Student: The target is a DUF4286 family protein from bacteria.
Target sequence: MVFYEVSVEVRADLATAFEQYMRDKHLPEIMATGCFVAIRFDQATETLYRTCYQAETLEDYDRYLSEHAADMRFDFMQHFPEGCTPSRLVFNELFTLKRVEKTDEKFF
Starting nanobody, numbered straight along the chain: QVQLVESGGGLVQVGGSLRLSCVVSGSDFSSSDVGWYRQAPGKRREMVADILSDGDTIYAGSVKGRFTISRDNAKKTSYLQMNNVKPEDTGVYYCRLDSGRPYWGQGTQVTVSS

The two are predicted to dock like this:
């Protein structure tokens, strides 16, 4: 699993428009590329957002970069030519731990 | 009218270094994103690195930590520094400029030999 994380600091007067654009256009279009199995959109502060794109493989992530990323950045810049400051990190999953569901265990 | 000219390709030994240059004319370079792509025989063209107009950089997983992209807006030039090269880095390297639409250079051959 590969996690592509984009954090965006958004100028306060743009925050509502940014959330709407991400919800209604940008993230749905990225999801439609088929490169990611999940996209999560989070907020840390009133002006700091994070999108985590989950790709099943590095090949899927690299395909997104090669075939779609430039067009998606162009569209973003047409809507937000200023006032948004992104930063990017890519993580390879080392391992995942999950809580055991109570319905699957009986220790009472 | 937009022209991109790559240079600096050639033969390099495994573990060696090479620096590619892409000179751009006929565009507003400083407001555009610049990328490097590569294509090996029989494979799709793949992104290697991008440097955005704000200076932020993006790398393919296969080159991260080994390659460095940079730009000089005064010279309308992008550089790709290739360090610790591997046989899988062999291919034709293309410069791409995103300025309203994509523009491509003619490419420069990089061959990694053992």
């Amino acid at each position: 699993m590969v996690f592509y994380e984009v954090s965006v600091e958004v100028r306060a007067d743009l925050a509502t428009a940014f959330e709407q654009y991400m919800r209604d256009k940008h993230l749905p279009e990225i999801m439609a590329t088929g490169c990611f199995v999940a996209i999560r959109f989070d907020q840390a502060t009133e002006t700091l957002y994070r999108t985590c794109y989950q790709a099943e493989t590095l090949e899927d992530y690299d395909r997104y970069l090669s075939e779609h990323a430039a067009d998606m950045r162009f569209d973003f810049m047409q809507h937000f030519p200023e006032g948004c400051t992104p930063s990017r990190l890519v993580f390879n999953e080392l391992f995942t731990l999950k809580r055991v569901e109570k319905t699957d265990e009986k220790f009472f | 009218q937009v022209q991109l000219v790559e240079s600096g390709g050639g033969l390099v030994q495994v573990g060696g270094s090479l620096r590619l240059s892409c000179v751009v004319s006929g565009s507003d370079f400083s407001s555009s994103d610049v990328g490097w792509y590569r294509q090996a025989p029989g494979k799709r063209r793949e992104m290697v690195a991008d440097i955005l107009s704000d200076g932020d950089t993006i790398y393919a997983g296969s080159v991260k930590g080994r390659f460095t992209i940079s730009r000089d807006n005064a010279k309308k030039t992008s550089y790709l520094q290739m360090n610790n090269v591997k046989p899988e880095d062999t291919g034709v390297y293309y410069c791409r400029l995103d300025s309203g639409r994509p523009y491509w250079g003619q490419g420069t051959q990089v061959t990694v030999s053992s």
All structures and binding effects here are computed estimates, still untested at the bench. What's the verdict on D33W, L52Y and D56L, made together? D33 sits in CDR1, the other two in CDR2.

Tutor: Unfavourable, with much weaker binding predicted than for the reference, meaning the best design so far, here the start. In the reference, D33 pairs with the target's R73 and D56 with its R88, both as salt bridges, while L52 packs against R73. The new design has no reliable modelled placement, so it offers no contacts to compare. Charge is a likely factor, since W33 and L56 can't pair with arginines, but the three swaps aren't separable.

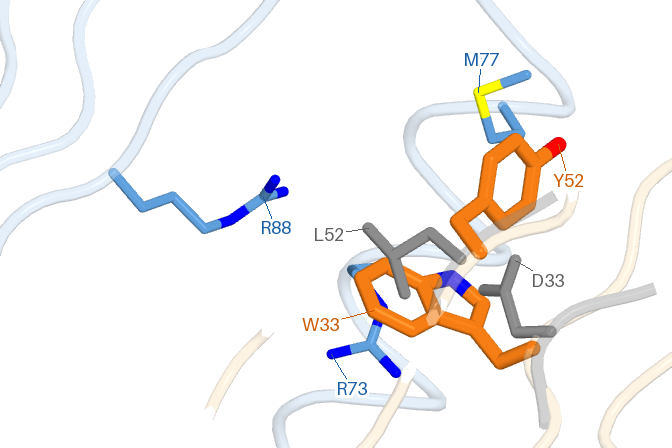
Close-up of D33W and L52Y, with old side chains gray, new ones orange, and target residues R73, M77 and R88 blue. Dashes in these pictures mark polar contacts in a single prediction; the text counts only contacts that most of the models share.

Student: Does the design with D28T in CDR1, I58V in CDR2 and D98N in CDR3 show enhanced affinity over the reference, still the start?

Tutor: No, its predicted affinity is greatly diminished. In the reference, D28 has no lasting contact with the target, I58 packs on the target's L65 and R88, and D98 only grazes A70. The model can't dock the new design with any confidence. V58 is slightly smaller than I58, but the old contacts alone don't explain so large a fall.

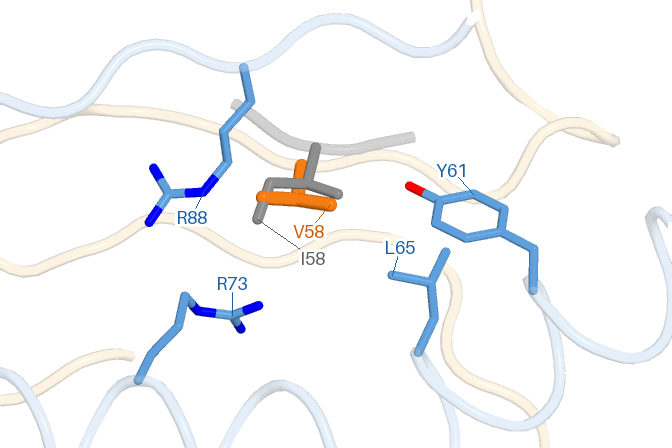
Close-up of I58V, with target residues Y61, L65, R73 and R88 drawn.

Student: Are D98S and S99G, neighbouring swaps in CDR3, expected to be affinity-enhancing or affinity-reducing?

Tutor: Expected to be enhancing, by a clear margin. Before, D98 grazes the target's A70 and S99 touches nothing steadily. Afterwards, S98 and G99 both lightly touch F74, though I58 gives up its packing on L65. Both new residues are smaller than the old ones, which may let the loop sit better by F74. The pair shares the credit, and both swaps carry forward into the new reference.

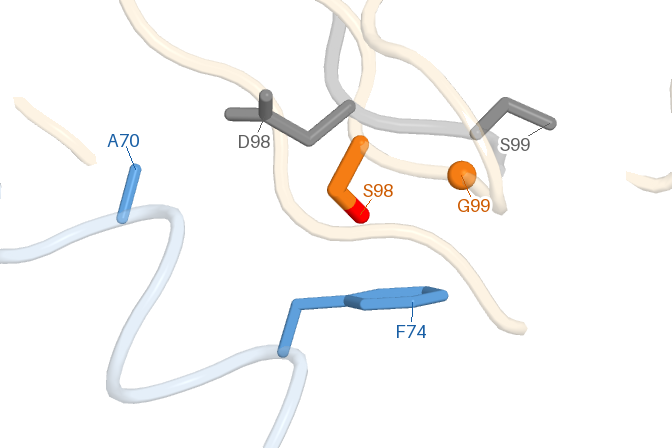
Close-up of D98S and S99G, with target residues A70 and F74 drawn.

Student: Next come D50Q in CDR2 and G99Q and G100L in CDR3. Does this design retain less affinity for the target than the reference?

Tutor: Yes, it's predicted to retain less. In the reference, D50 forms a salt bridge with the target's R73, and G99 and G100 brush F74. The new design docks differently: Q50 hydrogen-bonds to and packs on the target's Y61, while Q99 and L100 find no steady partner. Glutamine has no charge to offer R73, which may be part of the reason.

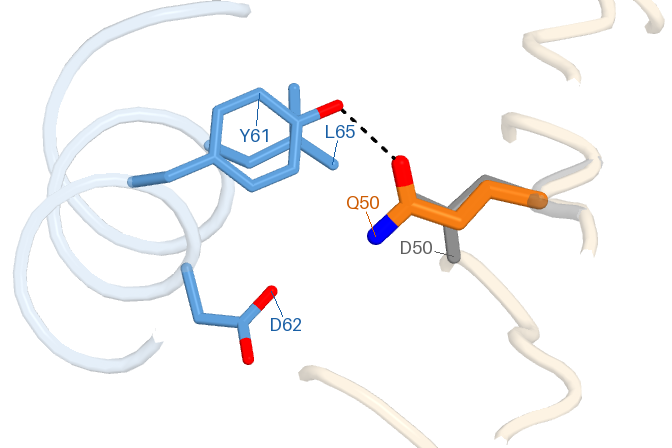
Close-up of D50Q, with target residues Y61, D62 and L65 drawn.

Student: What's the verdict on D50Y and L52D in CDR2, combined with G99S in CDR3?

Tutor: Unfavourable, with far weaker binding predicted. The reference has D50 in a salt bridge with the target's R73, L52 packed on that same arginine, and G99 lightly touching F74. No dependable pose emerges for the new design. In effect, the swaps move a negative charge from position 50 to 52, and the two places don't seem interchangeable, though G99S may contribute too.

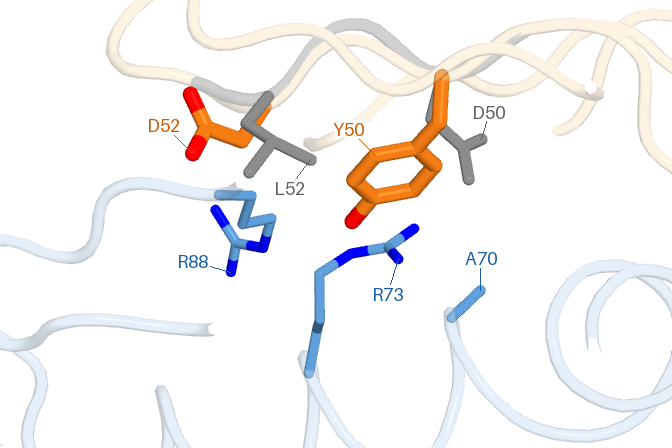
Close-up of L52D and D50Y, with target residues A70, R73 and R88 drawn.

Student: Does the design with L52I and I58T in CDR2 and R96Q in CDR3 show enhanced affinity over the reference?

Tutor: No, predicted affinity is much diminished. L52 packs on the target's R73, I58 on R73 and R88, and R96 forms a salt bridge with the target's D71. The new design's placement is too uncertain to read. Q96 is uncharged and can't restore that salt bridge, a plausible part of the loss, but no swap is tested alone.

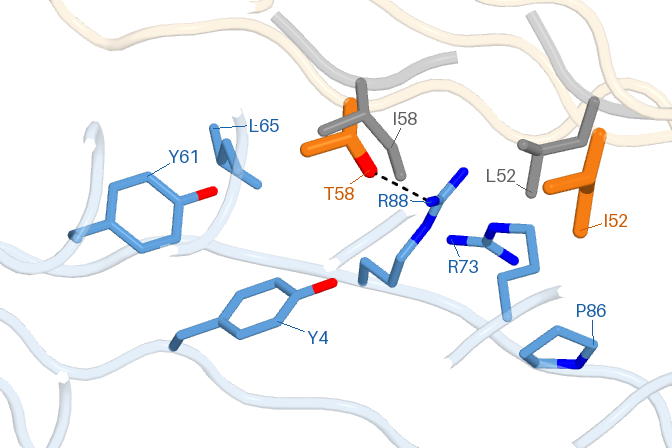
Close-up of I58T and L52I, with target residues Y4, Y61, L65, R73, P86 and R88 drawn.

Student: Is the pair L52V, in CDR2, and G100D, in CDR3, expected to be affinity-enhancing or affinity-reducing?

Tutor: Expected to be strongly reducing. L52 packs on the target's R73 and G100 brushes F74 in the reference, whereas the new design settles into no credible pose. Valine is shorter than leucine and may cover R73 less well. Still, G100D changes at the same time, so the blame can't be assigned.

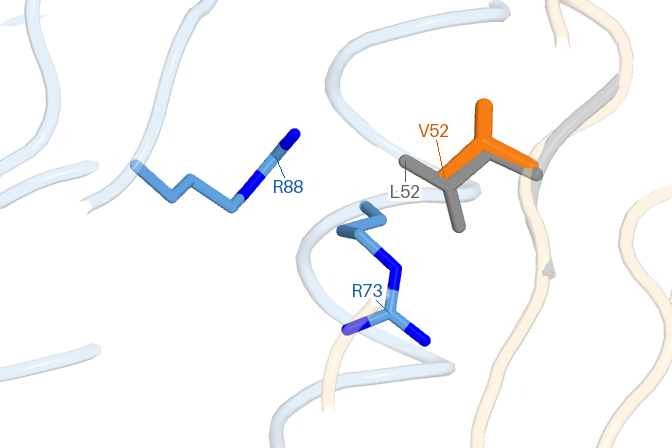
Close-up of L52V, with target residues R73 and R88 drawn.

Student: Now S32E and D33G in CDR1, with G100P in CDR3. Does this design retain less affinity than the reference?

Tutor: No, it's predicted to hold far more. S32 has no steady contact before, D33 has its salt bridge with the target's R73, and G100 grazes F74. Now E32, G33 and P100 all lightly touch F74. The D33 salt bridge goes, as does one between the binder's R44 and the target's E67. In return, L52 and S53 pack on the target's M77, and D56's backbone hydrogen-bonds to R73. The added nonpolar contact may outweigh the lost charge pairs. All three swaps carry forward, sharing the credit.

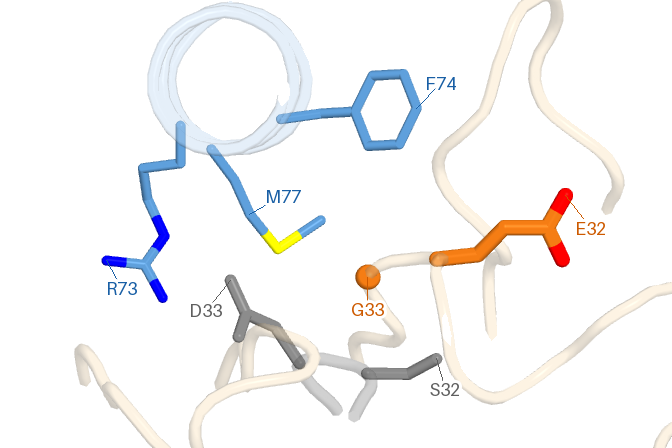
Close-up of D33G and S32E, with target residues R73, F74 and M77 drawn.

Student: What's the verdict on S31N in CDR1, Y59H in CDR2 and S98N in CDR3?

Tutor: Unfavourable, with far weaker binding predicted. In the new reference, S31 lightly touches the target's F74, M77 and Q78, Y59 grazes L65, and S98 packs on F74. The new design gives no trustworthy pose. N98 is bulkier than S98 and may crowd F74, though the other two swaps could matter as much.

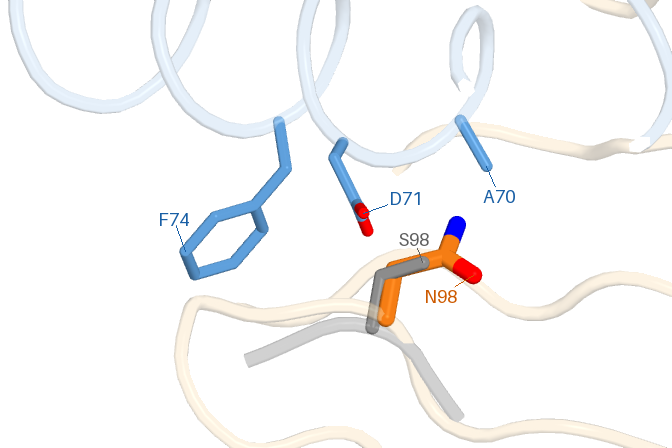
Close-up of S98N, with target residues A70, D71 and F74 drawn.

Student: Does the design with S98T and P100I, both in CDR3, show enhanced affinity over the reference?

Tutor: No, it's predicted to be greatly diminished. S98 packs on the target's F74 and P100 touches it lightly; with both replaced, the modelled docking becomes unreliable. Isoleucine lacks proline's rigid ring, so the loop may hold its shape less well. T98 is also larger than S98, and the two effects can't be told apart.

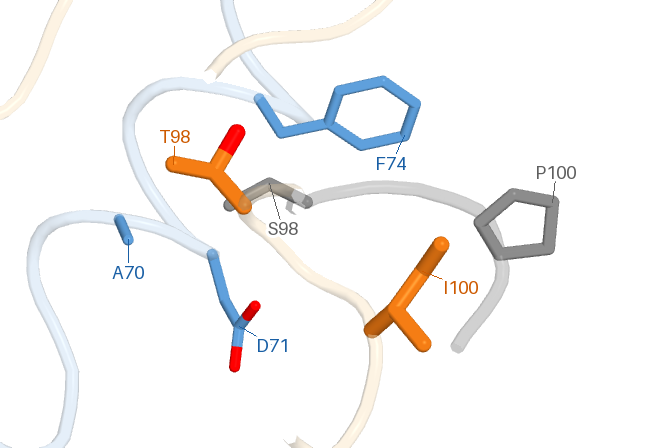
Close-up of S98T and P100I, with target residues A70, D71 and F74 drawn.

Student: Are L52E in CDR2 and S98F in CDR3 expected to be affinity-enhancing or affinity-reducing?

Tutor: Expected to be strongly reducing, despite some new contacts. E52 forms salt bridges with the target's R73 and R88, and D50 gains one with R88. But the binder shifts. L52 and S53 no longer pack on M77, Y37 leaves S66, and F98 packs on A70 and R73 where S98 had packed on F74. The extra charge pairs apparently don't make up for the lost packing.

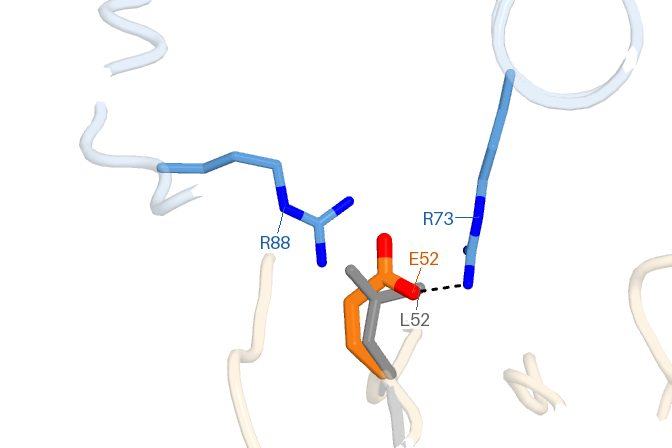
Close-up of L52E, with target residues R73 and R88 drawn.

Student: Does the design with G99S and P100S, side by side in CDR3, retain less affinity than the reference?

Tutor: Yes, it's predicted to retain far less. G99 and P100 each make light contact with the target's F74. In the new design the binder docks differently, and neither serine has a steady target contact. Serine has neither glycine's flexibility nor proline's stiffness, so a change in loop shape is a reasonable guess.

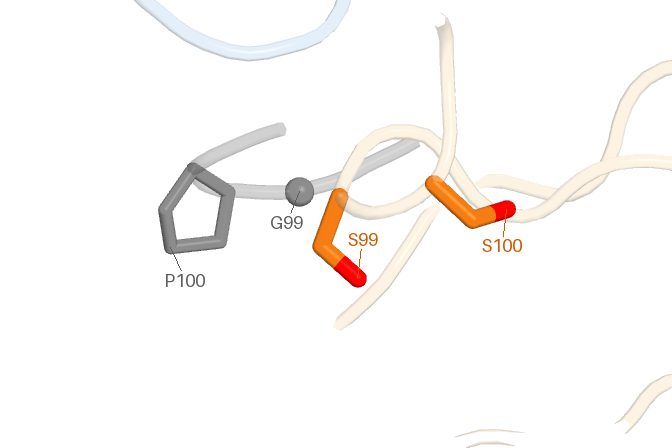
Close-up of G99S and P100S, with no target residue close enough to be drawn.

Student: What's the verdict on D50S and D56G in CDR2 plus R96M in CDR3?

Tutor: Unfavourable, with much weaker binding predicted. D50 packs on the target's A70 and pairs with R73, D56 forms salt bridges with R73 and R88, and R96 pairs with the target's D71. The swaps remove all three charged side chains, and no confident docking remains. Losing those charge pairs is the likeliest cause, though not which one matters most.

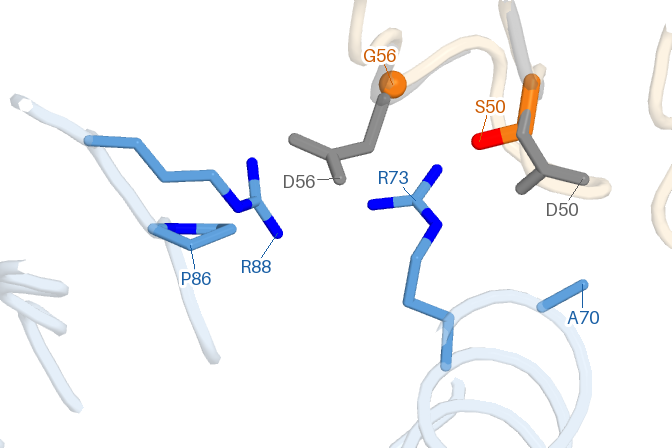
Close-up of D50S and D56G, with target residues A70, R73, P86 and R88 drawn.

Student: Does the design with D50W in CDR2 and S98Q in CDR3 show enhanced affinity over the reference?

Tutor: No, predicted affinity is far lower. D50 packs on the target's A70 and holds R73 through a salt bridge, while S98 packs on F74. The model finds no firm placement once both change. Tryptophan is large and uncharged, so it can't replace the salt bridge, but Q98 may also do harm.

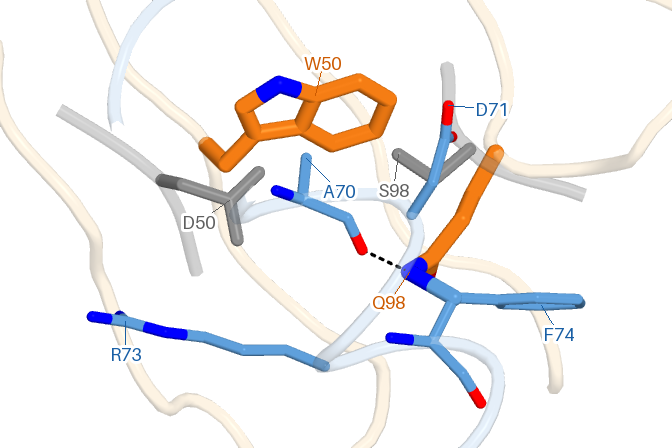
Close-up of S98Q and D50W, with target residues A70, D71, R73 and F74 drawn.

Student: Is the combination of E32P in CDR1 and S98D in CDR3 expected to be affinity-enhancing or affinity-reducing?

Tutor: Expected to be strongly reducing. E32 only brushes the target's F74, while S98 packs on it. The new design yields no pose worth interpreting. D98 restores the starting residue, putting a charge where a small neutral side chain meets an aromatic ring. That may hurt, but E32P can't be cleared.

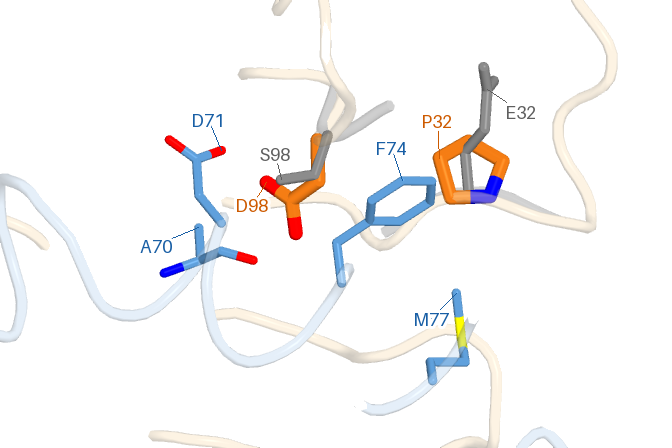
Close-up of S98D and E32P, with target residues A70, D71, F74 and M77 drawn.

Student: I58V in CDR2 and S98N in CDR3 come next. Does this design retain less affinity than the reference?

Tutor: Yes, far less, by prediction. I58 packs on the target's R73 and R88, and S98 on F74, but the modelled complex loses its definition when both change. V58 is only slightly smaller and N98 only somewhat larger, so the contacts don't really explain the size of the loss.

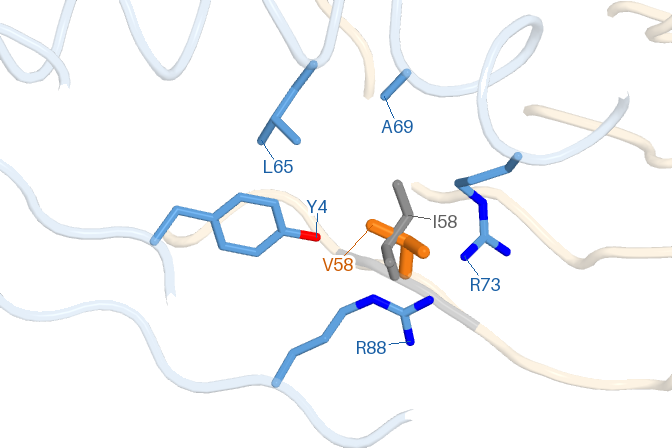
Close-up of I58V, with target residues Y4, L65, A69, R73 and R88 drawn.

Student: What's the verdict on L52D and I58F, both in CDR2?

Tutor: Unfavourable, with far weaker binding predicted, even though much of the contact survives. D52 still packs on the target's R73 and M77 and adds a salt bridge with R73, and F58 still packs on R73 and R88. However, D56 loses both its salt bridge and its backbone hydrogen bond to R73, and S53 leaves M77. D52 seems to replace D56's charge pairing, not add to it. Even so, the contacts don't fully account for so large a drop.

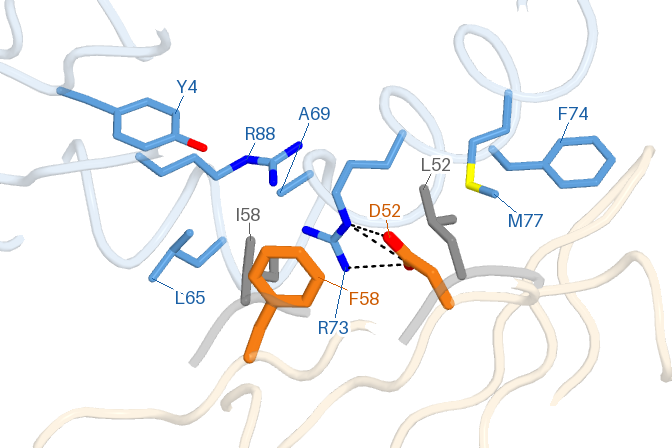
Close-up of I58F and L52D, with target residues Y4, L65, A69, R73, F74, M77 and R88 drawn.

Student: Does the design with D50A, I51V and I58F, all in CDR2, show enhanced affinity over the reference?

Tutor: No, it's predicted to be much diminished. D50 packs on the target's A70 and pairs with R73, I51 grazes R73, and I58 packs on R73 and R88. No convincing pose survives the swaps. Alanine can't form D50's salt bridge, a likely contributor, with the other two swaps unresolved.

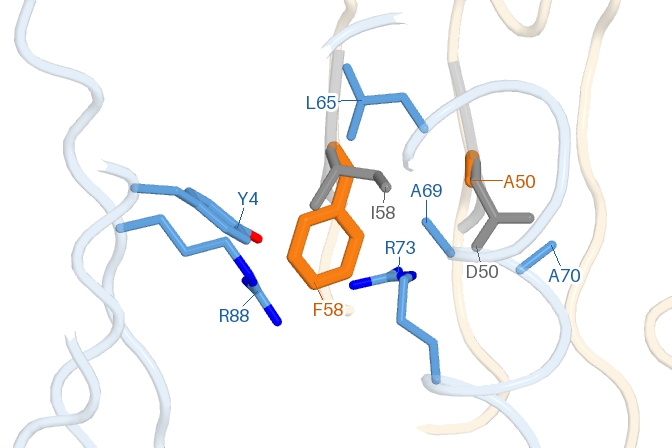
Close-up of I58F and D50A, with target residues Y4, L65, A69, A70, R73 and R88 drawn.

Student: Those are all the designs. Which is the overall best?

Tutor: The one that adds S32E, D33G and G100P to the earlier D98S and S99G. It's predicted to bind far better than the start.
Final sequence: QVQLVESGGGLVQVGGSLRLSCVVSGSDFSSEGVGWYRQAPGKRREMVADILSDGDTIYAGSVKGRFTISRDNAKKTSYLQMNNVKPEDTGVYYCRLSGPRPYWGQGTQVTVSS

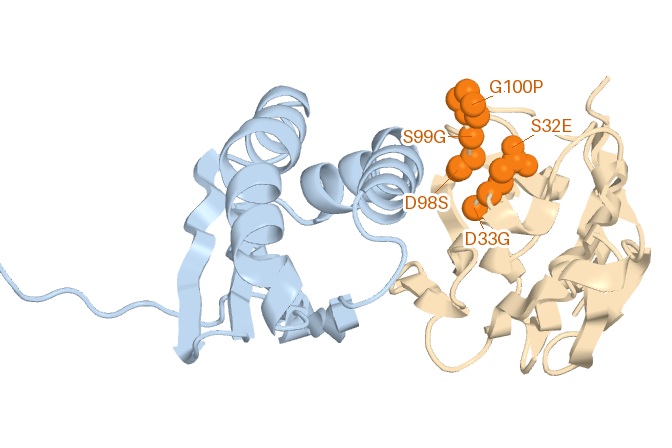
The whole final complex, with the target pale blue, the binder pale orange, and the side chains that differ from the start shown as orange spheres.

Student: So what does this target want from a binder?

Tutor: The predictions favor negative charge at positions 50 and 56, facing the target's R73 and R88, and positive charge at 96, facing D71. Every uncharged replacement tried there does worse, though always alongside other swaps. Position 52 favors leucine, packed on R73 and M77: shorter, branched, aromatic and acidic side chains all lose, even when an acid gains salt bridges. Position 58 favors isoleucine on R73 and R88; valine, threonine and phenylalanine all appear in losing designs.

In CDR3, the best design has a small serine at 98 against F74, then glycine and proline. Larger side chains at 98 are best avoided, as are the other residues tried at 99 and 100. The salt bridge from D33 looks dispensable, at least when E32 and P100 arrive with G33. Framework residues Y37 and M47, never varied, pack around L65 and S66 and are sensibly kept. Since no swap is tested alone, these are preferences for whole combinations, not proven single-residue effects.